An aspartate stands exposed in a surface loop of this target, an acidic side chain that a binder can meet with positive charge or with hydrogen bonds. Around it lie the rest of the loop, the start of a helix rich in acidic residues, a second loop with two neighbouring histidines, and a strand edge lined with aliphatic side chains. The target is a bacterial phosphate ABC transporter substrate-binding protein, of a family that captures phosphate for uptake into the cell. The binder is an antibody Fv, a heavy and a light variable domain. All the effects on binding reported here are computational predictions, as are the structures; none has been measured in an experiment.

Target sequence: MLKYSIWLIVLLSGTAWAEKLTSTEPANLILVANINDTIAPDELDVQAIIRGDQGNWSNGDPILLVLPGREAEIYEQVSRGAFGESGMMMQKRWLKLVFSGRGNPPRYADSEKEMIDFVLNTPGSAAVIRAQHHQDLTQLLVKAI

Starting design, heavy then light chain: VH: QVQLVQSGAELKKPGSSVKVSCKASGYDITDHAMNWVKQAPGQGLEWIGRISGDSGRTHYNQDFKDKATLTVDKSTNTAYMELSSLRSEDTAVYYCARIYNHRASDWGQGTLVTVSS VL: DIQMTQSPSTLSASVGDRVTITCKASENVLFKLSWYQQKPGKAPKLLIYGTSNLQTGVPSRFSGSGSGTDFTLTISSLQPDDFATYYCGQTLSTKPTFGQGTKVEVK

Co-folded model of the target and the binder:
Amino acid sequence: MLKYSIWLIVLLSGTAWAEKLTSTEPANLILVANINDTIAPDELDVQAIIRGDQGNWSNGDPILLVLPGREAEIYEQVSRGAFGESGMMMQKRWLKLVFSGRGNPPRYADSEKEMIDFVLNTPGSAAVIRAQHHQDLTQLLVKAI
Amino acid sequence: QVQLVQSGAELKKPGSSVKVSCKASGYDITDHAMNWVKQAPGQGLEWIGRISGDSGRTHYNQDFKDKATLTVDKSTNTAYMELSSLRSEDTAVYYCARIYNHRASDWGQGTLVTVSS
Amino acid sequence: DIQMTQSPSTLSASVGDRVTITCKASENVLFKLSWYQQKPGKAPKLLIYGTSNLQTGVPSRFSGSGSGTDFTLTISSLQPDDFATYYCGQTLSTKPTFGQGTKVEVK
């Protein structure tokens, strides 16, 4: 919700000071998805996607979700800001879903950059990341959280 | 090369309806969404709605939900917009515009609809 | 609804001038801001998408910049072909909304 510029600062400058600013503060979050432009932003339910309540896009294709792992700088920001619980509870819910056969395993990434790179290169994928002005994201569907 | 060719100008009486066509060439209409946009004389651009070519799913501007109906015909690669219960305020040029990679990259030439008694 | 406000409404310029048009959004549109050119009797033409990306075939004298709610279209050296009306539009939401337009006319 609040902080989006840190991703661009990290990618452009490689500076650690942008990463230090974000670990404890609420962030402006967006969902990014590498999906067909026949799907409109209003069709997306970000919480249902990140919590595993929705496993397929409206066209039937599986959602290939990327979540931040414990090493990612946005781990708690995404879990609390989009999933709605701590990172540990997010991981526990996904473990239960996958173990019971009710959800496709999400990919866990160690950095926001890794999450973005995966979404850019993988049709059908989605991630929740910090909102930042960045030219590379124009090819993705974007929804503010 | 992508082209959107719209049907010709229409002169209509109040209370009637009109159906504007937008024939696509250079791509399969089922692969993308189509926007429809109104431009009243001397005015700016106003979005009417969009239709997803694969499913026929529609999203309408609230101001047009009782005015416009969007459809697609996959077999002729053509999108349609029907305007009902025409009034003088509906006099405008109407555009179709293809959404490609989440942007309106290609526009039809426009269709003038004139509503007068 | 996201309101888009352009300024100026009309701009008089000469060939060779640097032209700047601004667009303000009522809320953050992230980077999903486009610019269109329209000449009388013609359809709008996409110039710039995603704030600063030139659409294929658009001359490099056109550029876009901005962030958050404040955006700018710049024509570095106005050419005779550039006298037209320009619109900004946000494409973040399912309902795109447009500025009221800026007419660039001969001084």

Binder residues carry the prefix H: or L:, target residues carry none, and numbering runs sequentially along each chain. The aspartate is Asp37. In the starting model the heavy chain covers Asn36 to Ala40 and reaches Glu43, while the light chain covers the helix from Gln135 to Thr138 and the strand residues Ile30 and Val142. L:Thr94 bonds to Asp42.

## L:N28W and L:G50S

This variant combines L:N28W in CDR-L1 with L:G50S in CDR-L2. It ranks far lower than the starting design, which remains the working design. L:Asn28 has no steady contact with the target, and L:Gly50 only grazes Thr138. With both swaps the model finds no reliable placement for either residue. The bulk of tryptophan may be hard to accommodate here, though the pair does not separate its effect from that of serine.

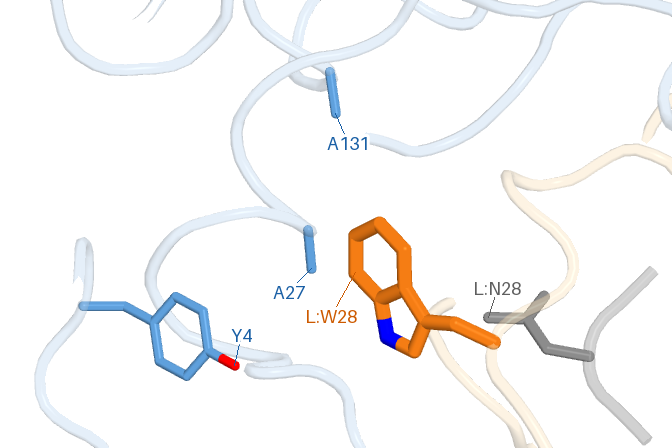
L:N28W with target residues Tyr4, Ala27 and Ala131; the old side chain is gray, the new one orange and the target blue. Here and below, any dashes link polar atoms that lie close in one sampled model; the discussion ignores those that don't recur across predictions.

## H:R50N, H:D54E, L:L30Y and L:L92F

Two CDR-H2 swaps, H:R50N and H:D54E, join L:L30Y in CDR-L1 and L:L92F in CDR-L3. The variant scores far below the working design, which is kept. Before the change, H:Arg50 bonds to the backbone of Asp37 and lies against Ala40, H:Asp54 bonds to Thr38, L:Leu30 rests on Ile30, and L:Leu92 covers Val142. Afterwards none of the four has a dependable position. Asparagine lacks arginine's charge and length, which may matter beside Asp37, but four simultaneous swaps leave the cause open.

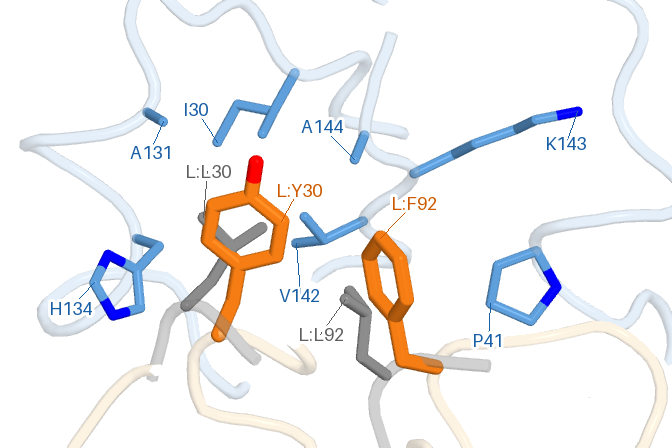
L:L30Y and L:L92F beside target residues Ile30, Pro41, Ala131, His134, Val142, Lys143 and Ala144.

## L:S52T

The single swap L:S52T adds a methyl group in CDR-L2. As a predicted binder the variant is far poorer, and the working design stands. L:Ser52 makes slight contact with Gln135; L:Thr52 makes none that lasts. Elsewhere, H:His59 exchanges its hydrogen bond to Glu43 for simple packing against it. The added bulk may disturb a close fit, but these small changes do not account for so large a drop.

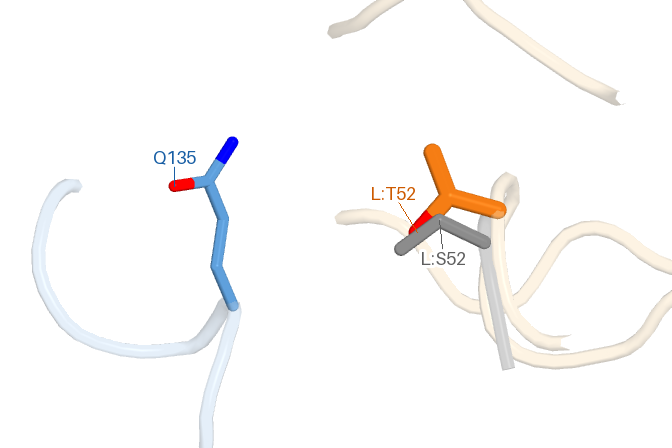
L:S52T near target residue Gln135.

## H:G53N and L:N28V

Here H:G53N in CDR-H2 is paired with L:N28V in CDR-L1. The result ranks far below the working design, which is unchanged. Neither new side chain holds a steady contact, yet the surroundings shift: H:Arg57 loses its bond to the backbone of Thr38, H:His59 moves from Ala40 to Asp42, and L:Leu92 moves from Val142 to Ala144. Giving a glycine a side chain may displace the loop, although L:N28V could also contribute.

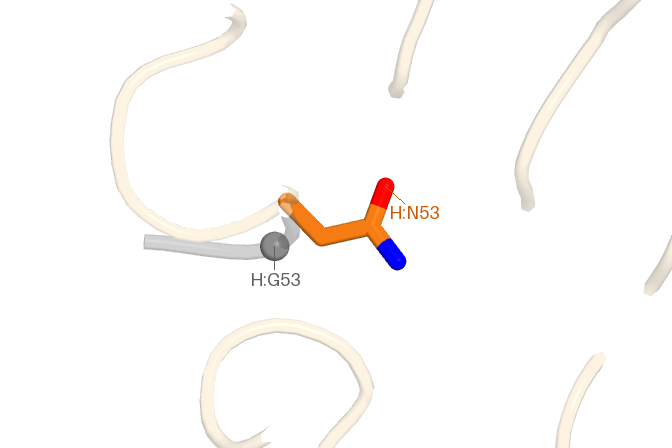
H:G53N, with no target residue close enough to be drawn.

## L:S93T

L:S93T places a slightly larger residue in CDR-L3. This variant scores above the working design and replaces it, so L:Thr93 is carried forward. The residue touches Pro41 only lightly, both before and after. The one new contact is elsewhere, where H:His59 now also lies against Glu43. Threonine's extra methyl may suit the space near Pro41, but the contacts explain little of the gain.

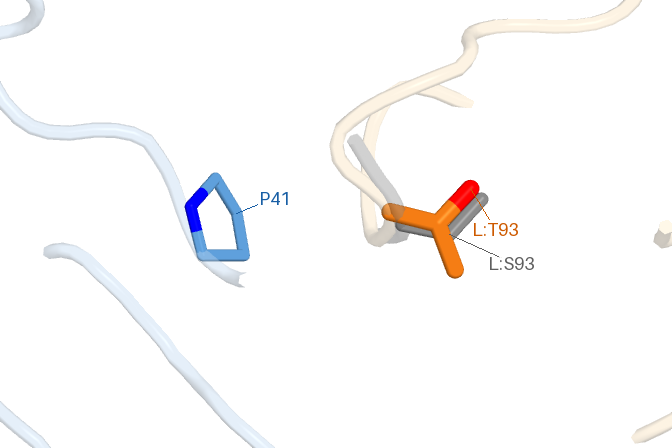
L:S93T near target residue Pro41.

## H:R50Q, L:L30F, L:K32R and L:T94R

H:R50Q changes CDR-H2, L:L30F and L:K32R change CDR-L1, and L:T94R changes CDR-L3. Ranking falls far below the working design, which is retained. The old residues are well engaged: H:Arg50 with Asp37 and Ala40, L:Leu30 with His134, L:Lys32 with the backbone of Thr138 and Leu140, and L:Thr94 with Ala40 and Asp42. None of the replacements can be placed with confidence. Larger side chains at three light-chain positions may crowd the interface, but no single swap can be blamed.

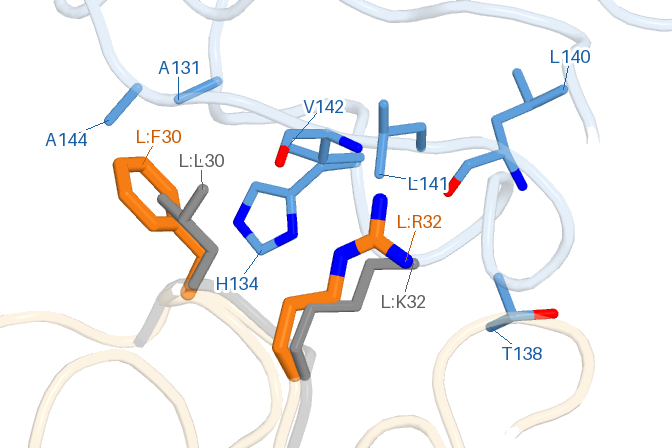
L:K32R and L:L30F, laid onto the earlier design's pose, with target residues Ala131, His134, Thr138, Leu140, Leu141, Val142 and Ala144.

## H:I99R, H:N101H, L:F31W and L:T94Y

Two CDR-H3 swaps, H:I99R and H:N101H, accompany L:F31W in CDR-L1 and L:T94Y in CDR-L3. Together they make a far poorer predicted binder, and the working design is kept. Some contacts improve: H:Arg99 bonds to the backbone of Asp37, and H:His101 reaches Asp37 through its own backbone. L:Trp31 leaves His134, Gln135 and Thr138 for Ile30, Gln132 and His133. L:Tyr94 still rests on Asp42 but loses the hydrogen bonds threonine made there, and H:Arg50 lets go of Asp37 and Ala40. The lost polar contacts may outweigh the new ones; which swap drives this is unresolved.

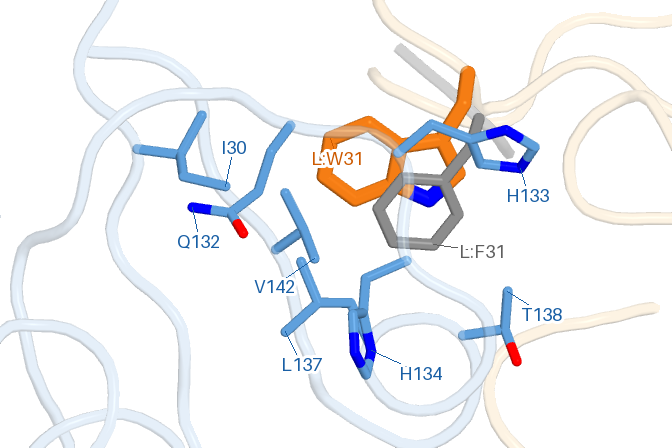
L:F31W among target residues Ile30, Gln132, His133, His134, Leu137, Thr138 and Val142.

## L:Y49R and L:L92F

L:Y49R, in the framework, is tried with L:L92F in CDR-L3. The variant ranks far lower, leaving the working design in place. L:Tyr49 lightly touches Thr138, and L:Leu92 covers Val142; neither replacement takes up a trustworthy position. Phenylalanine may be too large where leucine meets Val142, but the new arginine is an equally possible cause.

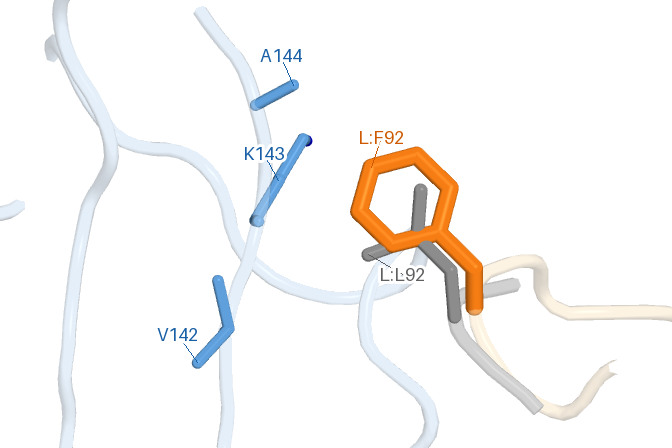
L:L92F near target residues Val142, Lys143 and Ala144.

## H:S52A

H:S52A removes a hydroxyl from CDR-H2. The variant scores level with the working design, which is not replaced. H:Ser52 both bonds to the backbone of Thr38 and lies against that residue; H:Ala52 keeps only the packing. The hydrogen bond therefore seems to add little to predicted binding.

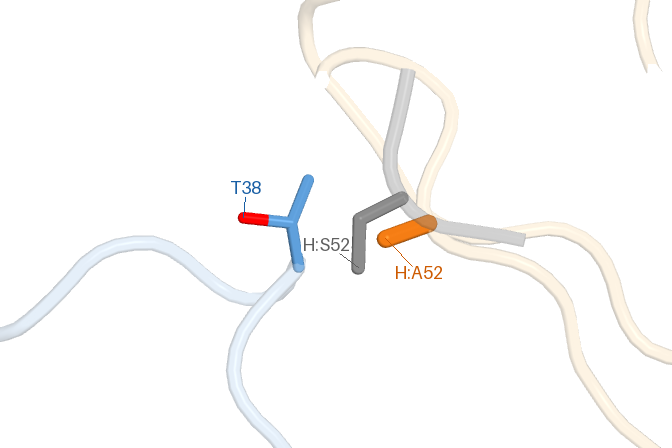
H:S52A beside target residue Thr38.

## H:D54Y

H:D54Y exchanges a small acid in CDR-H2 for a large aromatic residue. By itself this swap sends the variant far down the ranking, and the working design remains. H:Asp54 rests on Thr38, whereas H:Tyr54 has no reliable placement. Tyrosine's size is a likely obstacle at this position.

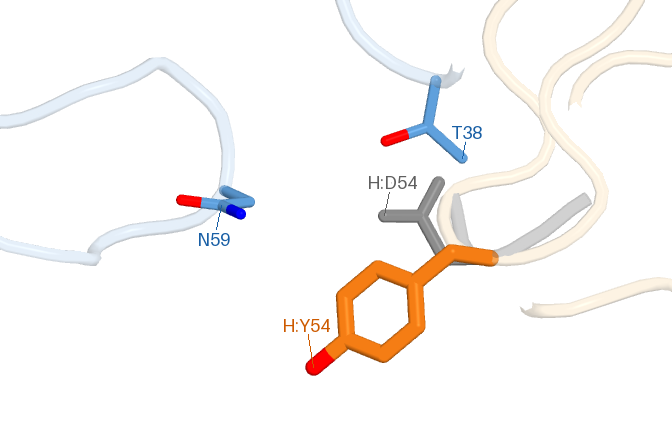
H:D54Y, laid onto the earlier design's pose, with target residues Thr38 and Asn59.

## L:L30I and L:F31I

L:L30I and L:F31I put two isoleucines side by side in CDR-L1. The variant is a better predicted binder and becomes the working design, carrying both swaps forward. L:Leu30 lies against His134, while L:Ile30 turns to the aliphatic pair Ile30 and Val142. L:Phe31 spreads from His134 to Val142; L:Ile31 settles on His133, His134, Gln135 and Leu137. L:Lys32 also gains a bond to the backbone of Leu137. Compact aliphatic side chains may fit this surface more closely than a bulky aromatic one.

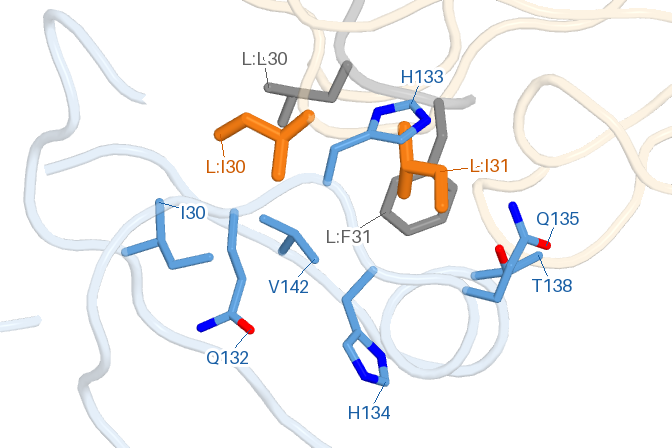
L:F31I and L:L30I with target residues Ile30, Gln132, His133, His134, Gln135, Thr138 and Val142.

## H:D31G, H:Y100F, L:I30L and L:I31F

H:D31G in CDR-H1 and H:Y100F in CDR-H3 are combined with L:I30L and L:I31F, which restore the earlier CDR-L1 pair. This variant ranks lower than the working design, which is kept. H:Gly31 loses the backbone hydrogen bond to Asn36, and H:Phe100 touches Asp37 as lightly as tyrosine did. L:Leu30 has only weak contacts, L:Phe31 leaves the two histidines, and L:Lys32 loses its bond to Leu137. The poorer light-chain fit may contribute, but so may the heavy-chain swaps.

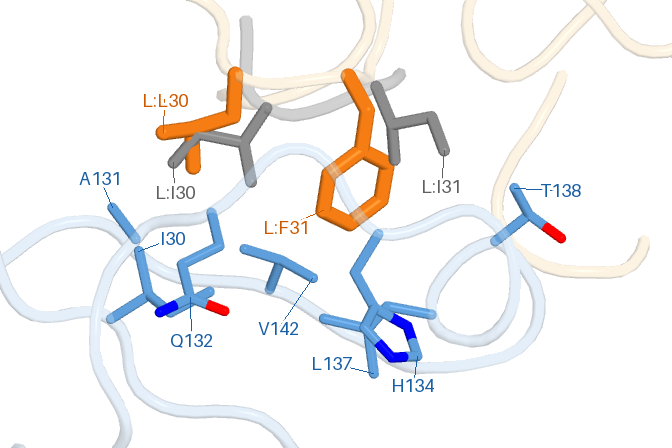
L:I31F and L:I30L near target residues Ile30, Ala131, Gln132, His134, Leu137, Thr138 and Val142.

## H:D31N, H:R57I, H:N101K and L:T51I

One swap falls in each heavy-chain CDR, H:D31N, H:R57I and H:N101K, and L:T51I falls in CDR-L2. The variant scores above its predecessor and becomes the working design with all four swaps. H:Asn31 keeps the backbone bond to Asn36, and L:Ile51 still rests on His133. H:Ile57 gives up arginine's salt bridge with Glu43 and its bonds to Thr38 and Ser58, while H:His59 gains a hydrogen bond to Glu43. H:Lys101 bonds to Asp37 through its backbone, and H:His102 reaches the backbone of Leu141. Lysine's positive charge may favor the setting near Asp37, but the gain belongs to the group.

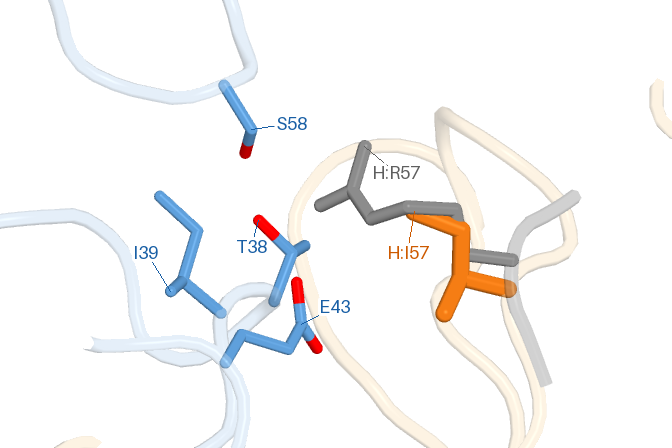
H:R57I with target residues Thr38, Ile39, Glu43 and Ser58.

## H:D54E

H:D54E lengthens the acid in CDR-H2 while keeping its charge. It neither raises nor lowers the ranking appreciably, so the working design stays. H:Glu54 preserves both the hydrogen bond to Thr38 and the packing against it. H:Ser52 loses its bond to the Thr38 backbone, apparently at little cost. Retained charge and polarity probably explain why the longer side chain is tolerated.

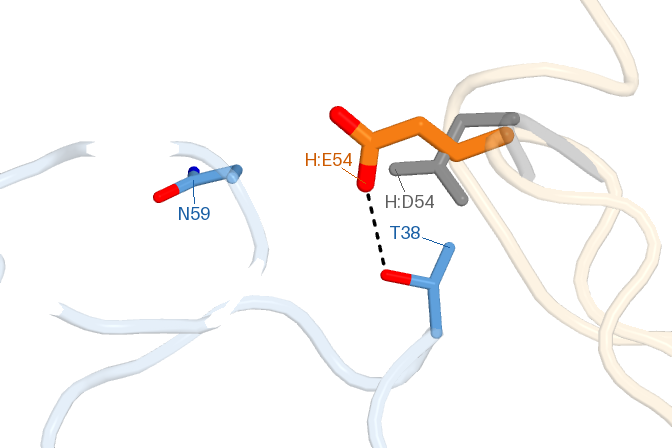
H:D54E near target residues Thr38 and Asn59.

## H:H32Y, H:Y100F, L:Y49M and L:N53T

H:H32Y and H:Y100F alter the heavy chain near Asp37, while L:Y49M and L:N53T alter the light chain. The variant is a poorer predicted binder, and the working design is retained. H:Tyr32 still lies against Asp37 but lacks histidine's hydrogen bond to it. H:Phe100 changes little, L:Met49 loses a faint contact with Thr138, and L:Thr53 keeps the bond to Gln135. The lost polar contact with Asp37 is a plausible reason, though not an isolated one.

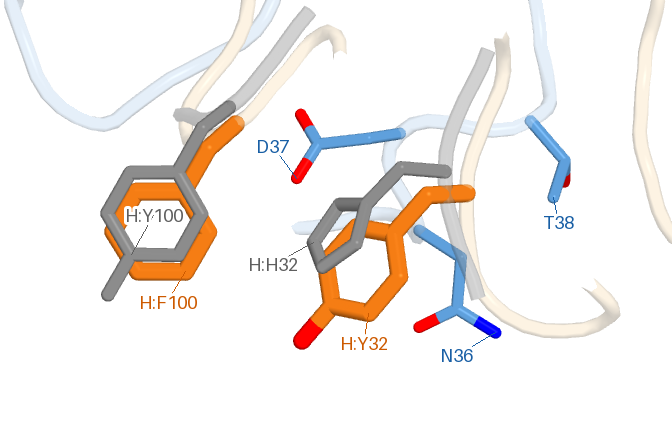
H:H32Y and H:Y100F around target residues Asn36, Asp37 and Thr38.

## L:I30L and L:I31F

L:I30L and L:I31F are made together, with nothing else altered. The variant ranks below the working design, which keeps its isoleucines. L:Leu30 retains Ile30 but loses Ala131 and Val142. L:Phe31 keeps only His134, giving up the backbone bond to His133 and the packing along Gln135, Leu137 and Thr138. H:Arg50 and H:His102 gain bonds to the target backbone, yet these do not compensate. The isoleucine pair appears to fit better, although the two positions remain unseparated.

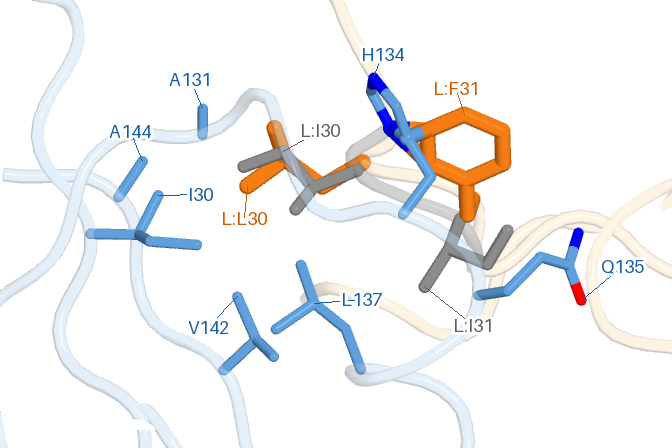
L:I31F and L:I30L with target residues Ile30, Ala131, His134, Gln135, Leu137, Val142 and Ala144.

## H:S52A, H:K101N, H:S105A and L:I31F

H:S52A, H:K101N and H:S105A are joined by L:I31F. This variant scores below the working design, which is unchanged. H:Ala52 keeps its packing on Thr38, and position H:105 has no steady target contact before or after its swap. H:Asn101 trades the backbone bond to Asp37 for packing on Gln139, while L:Phe31 is left with a faint touch on Thr138. H:Arg50 gains a salt bridge with Glu43. Phenylalanine's bulk may again cost close contact, but H:K101N could share responsibility.

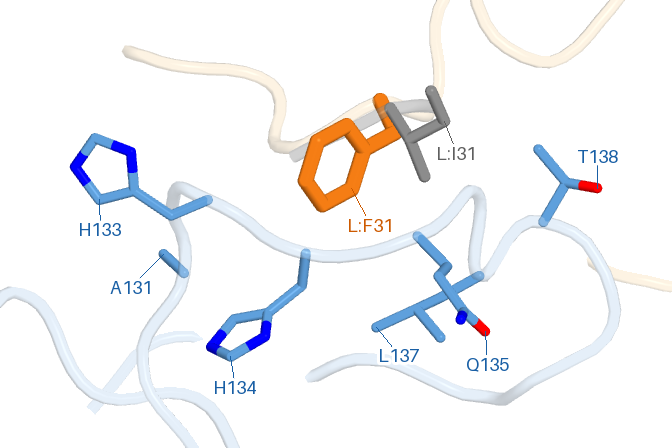
L:I31F near target residues Ala131, His133, His134, Gln135, Leu137 and Thr138.

## The final design and what the target favors

The best design is the variant that introduced H:D31N, H:R57I, H:N101K and L:T51I, built on L:S93T, L:L30I and L:F31I. It ranks far above the starting design.

Final design, heavy then light chain: VH: QVQLVQSGAELKKPGSSVKVSCKASGYDITNHAMNWVKQAPGQGLEWIGRISGDSGITHYNQDFKDKATLTVDKSTNTAYMELSSLRSEDTAVYYCARIYKHRASDWGQGTLVTVSS VL: DIQMTQSPSTLSASVGDRVTITCKASENVIIKLSWYQQKPGKAPKLLIYGISNLQTGVPSRFSGSGSGTDFTLTISSLQPDDFATYYCGQTLTTKPTFGQGTKVEVK

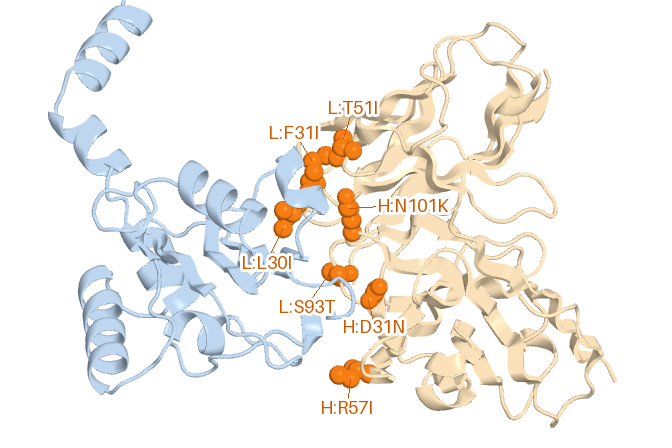
The whole final complex, with the target pale blue, the binder pale orange and the side chains that differ from the start as orange spheres.

The predictions favor a heavy chain that surrounds Asp37 with polar and positively charged residues. H:His32 and H:Arg50 bond to it, and H:Lys101 adds positive charge nearby; replacing any of these three accompanies a loss, but always alongside other swaps. At Thr38, a small residue suffices at H:52, while H:54 favors a compact or moderately long acid and disfavors tyrosine. A salt bridge from H:57 to Glu43 is not essential in the final setting.

On the light chain, the predictions favor isoleucine at both L:30 and L:31, against the strand and the histidine loop, over the leucine and phenylalanine pair. Serine at L:52 is strongly preferred to threonine, and threonine at L:93 is preferred to serine, for reasons the contacts leave unclear. L:Lys32 and L:Thr94 make polar contacts worth preserving, and leucine at L:92 suits Val142; the evidence against their replacements comes only from combined swaps. The general caution is against adding bulk where the fit is already close. Whether the final design binds in reality remains unknown.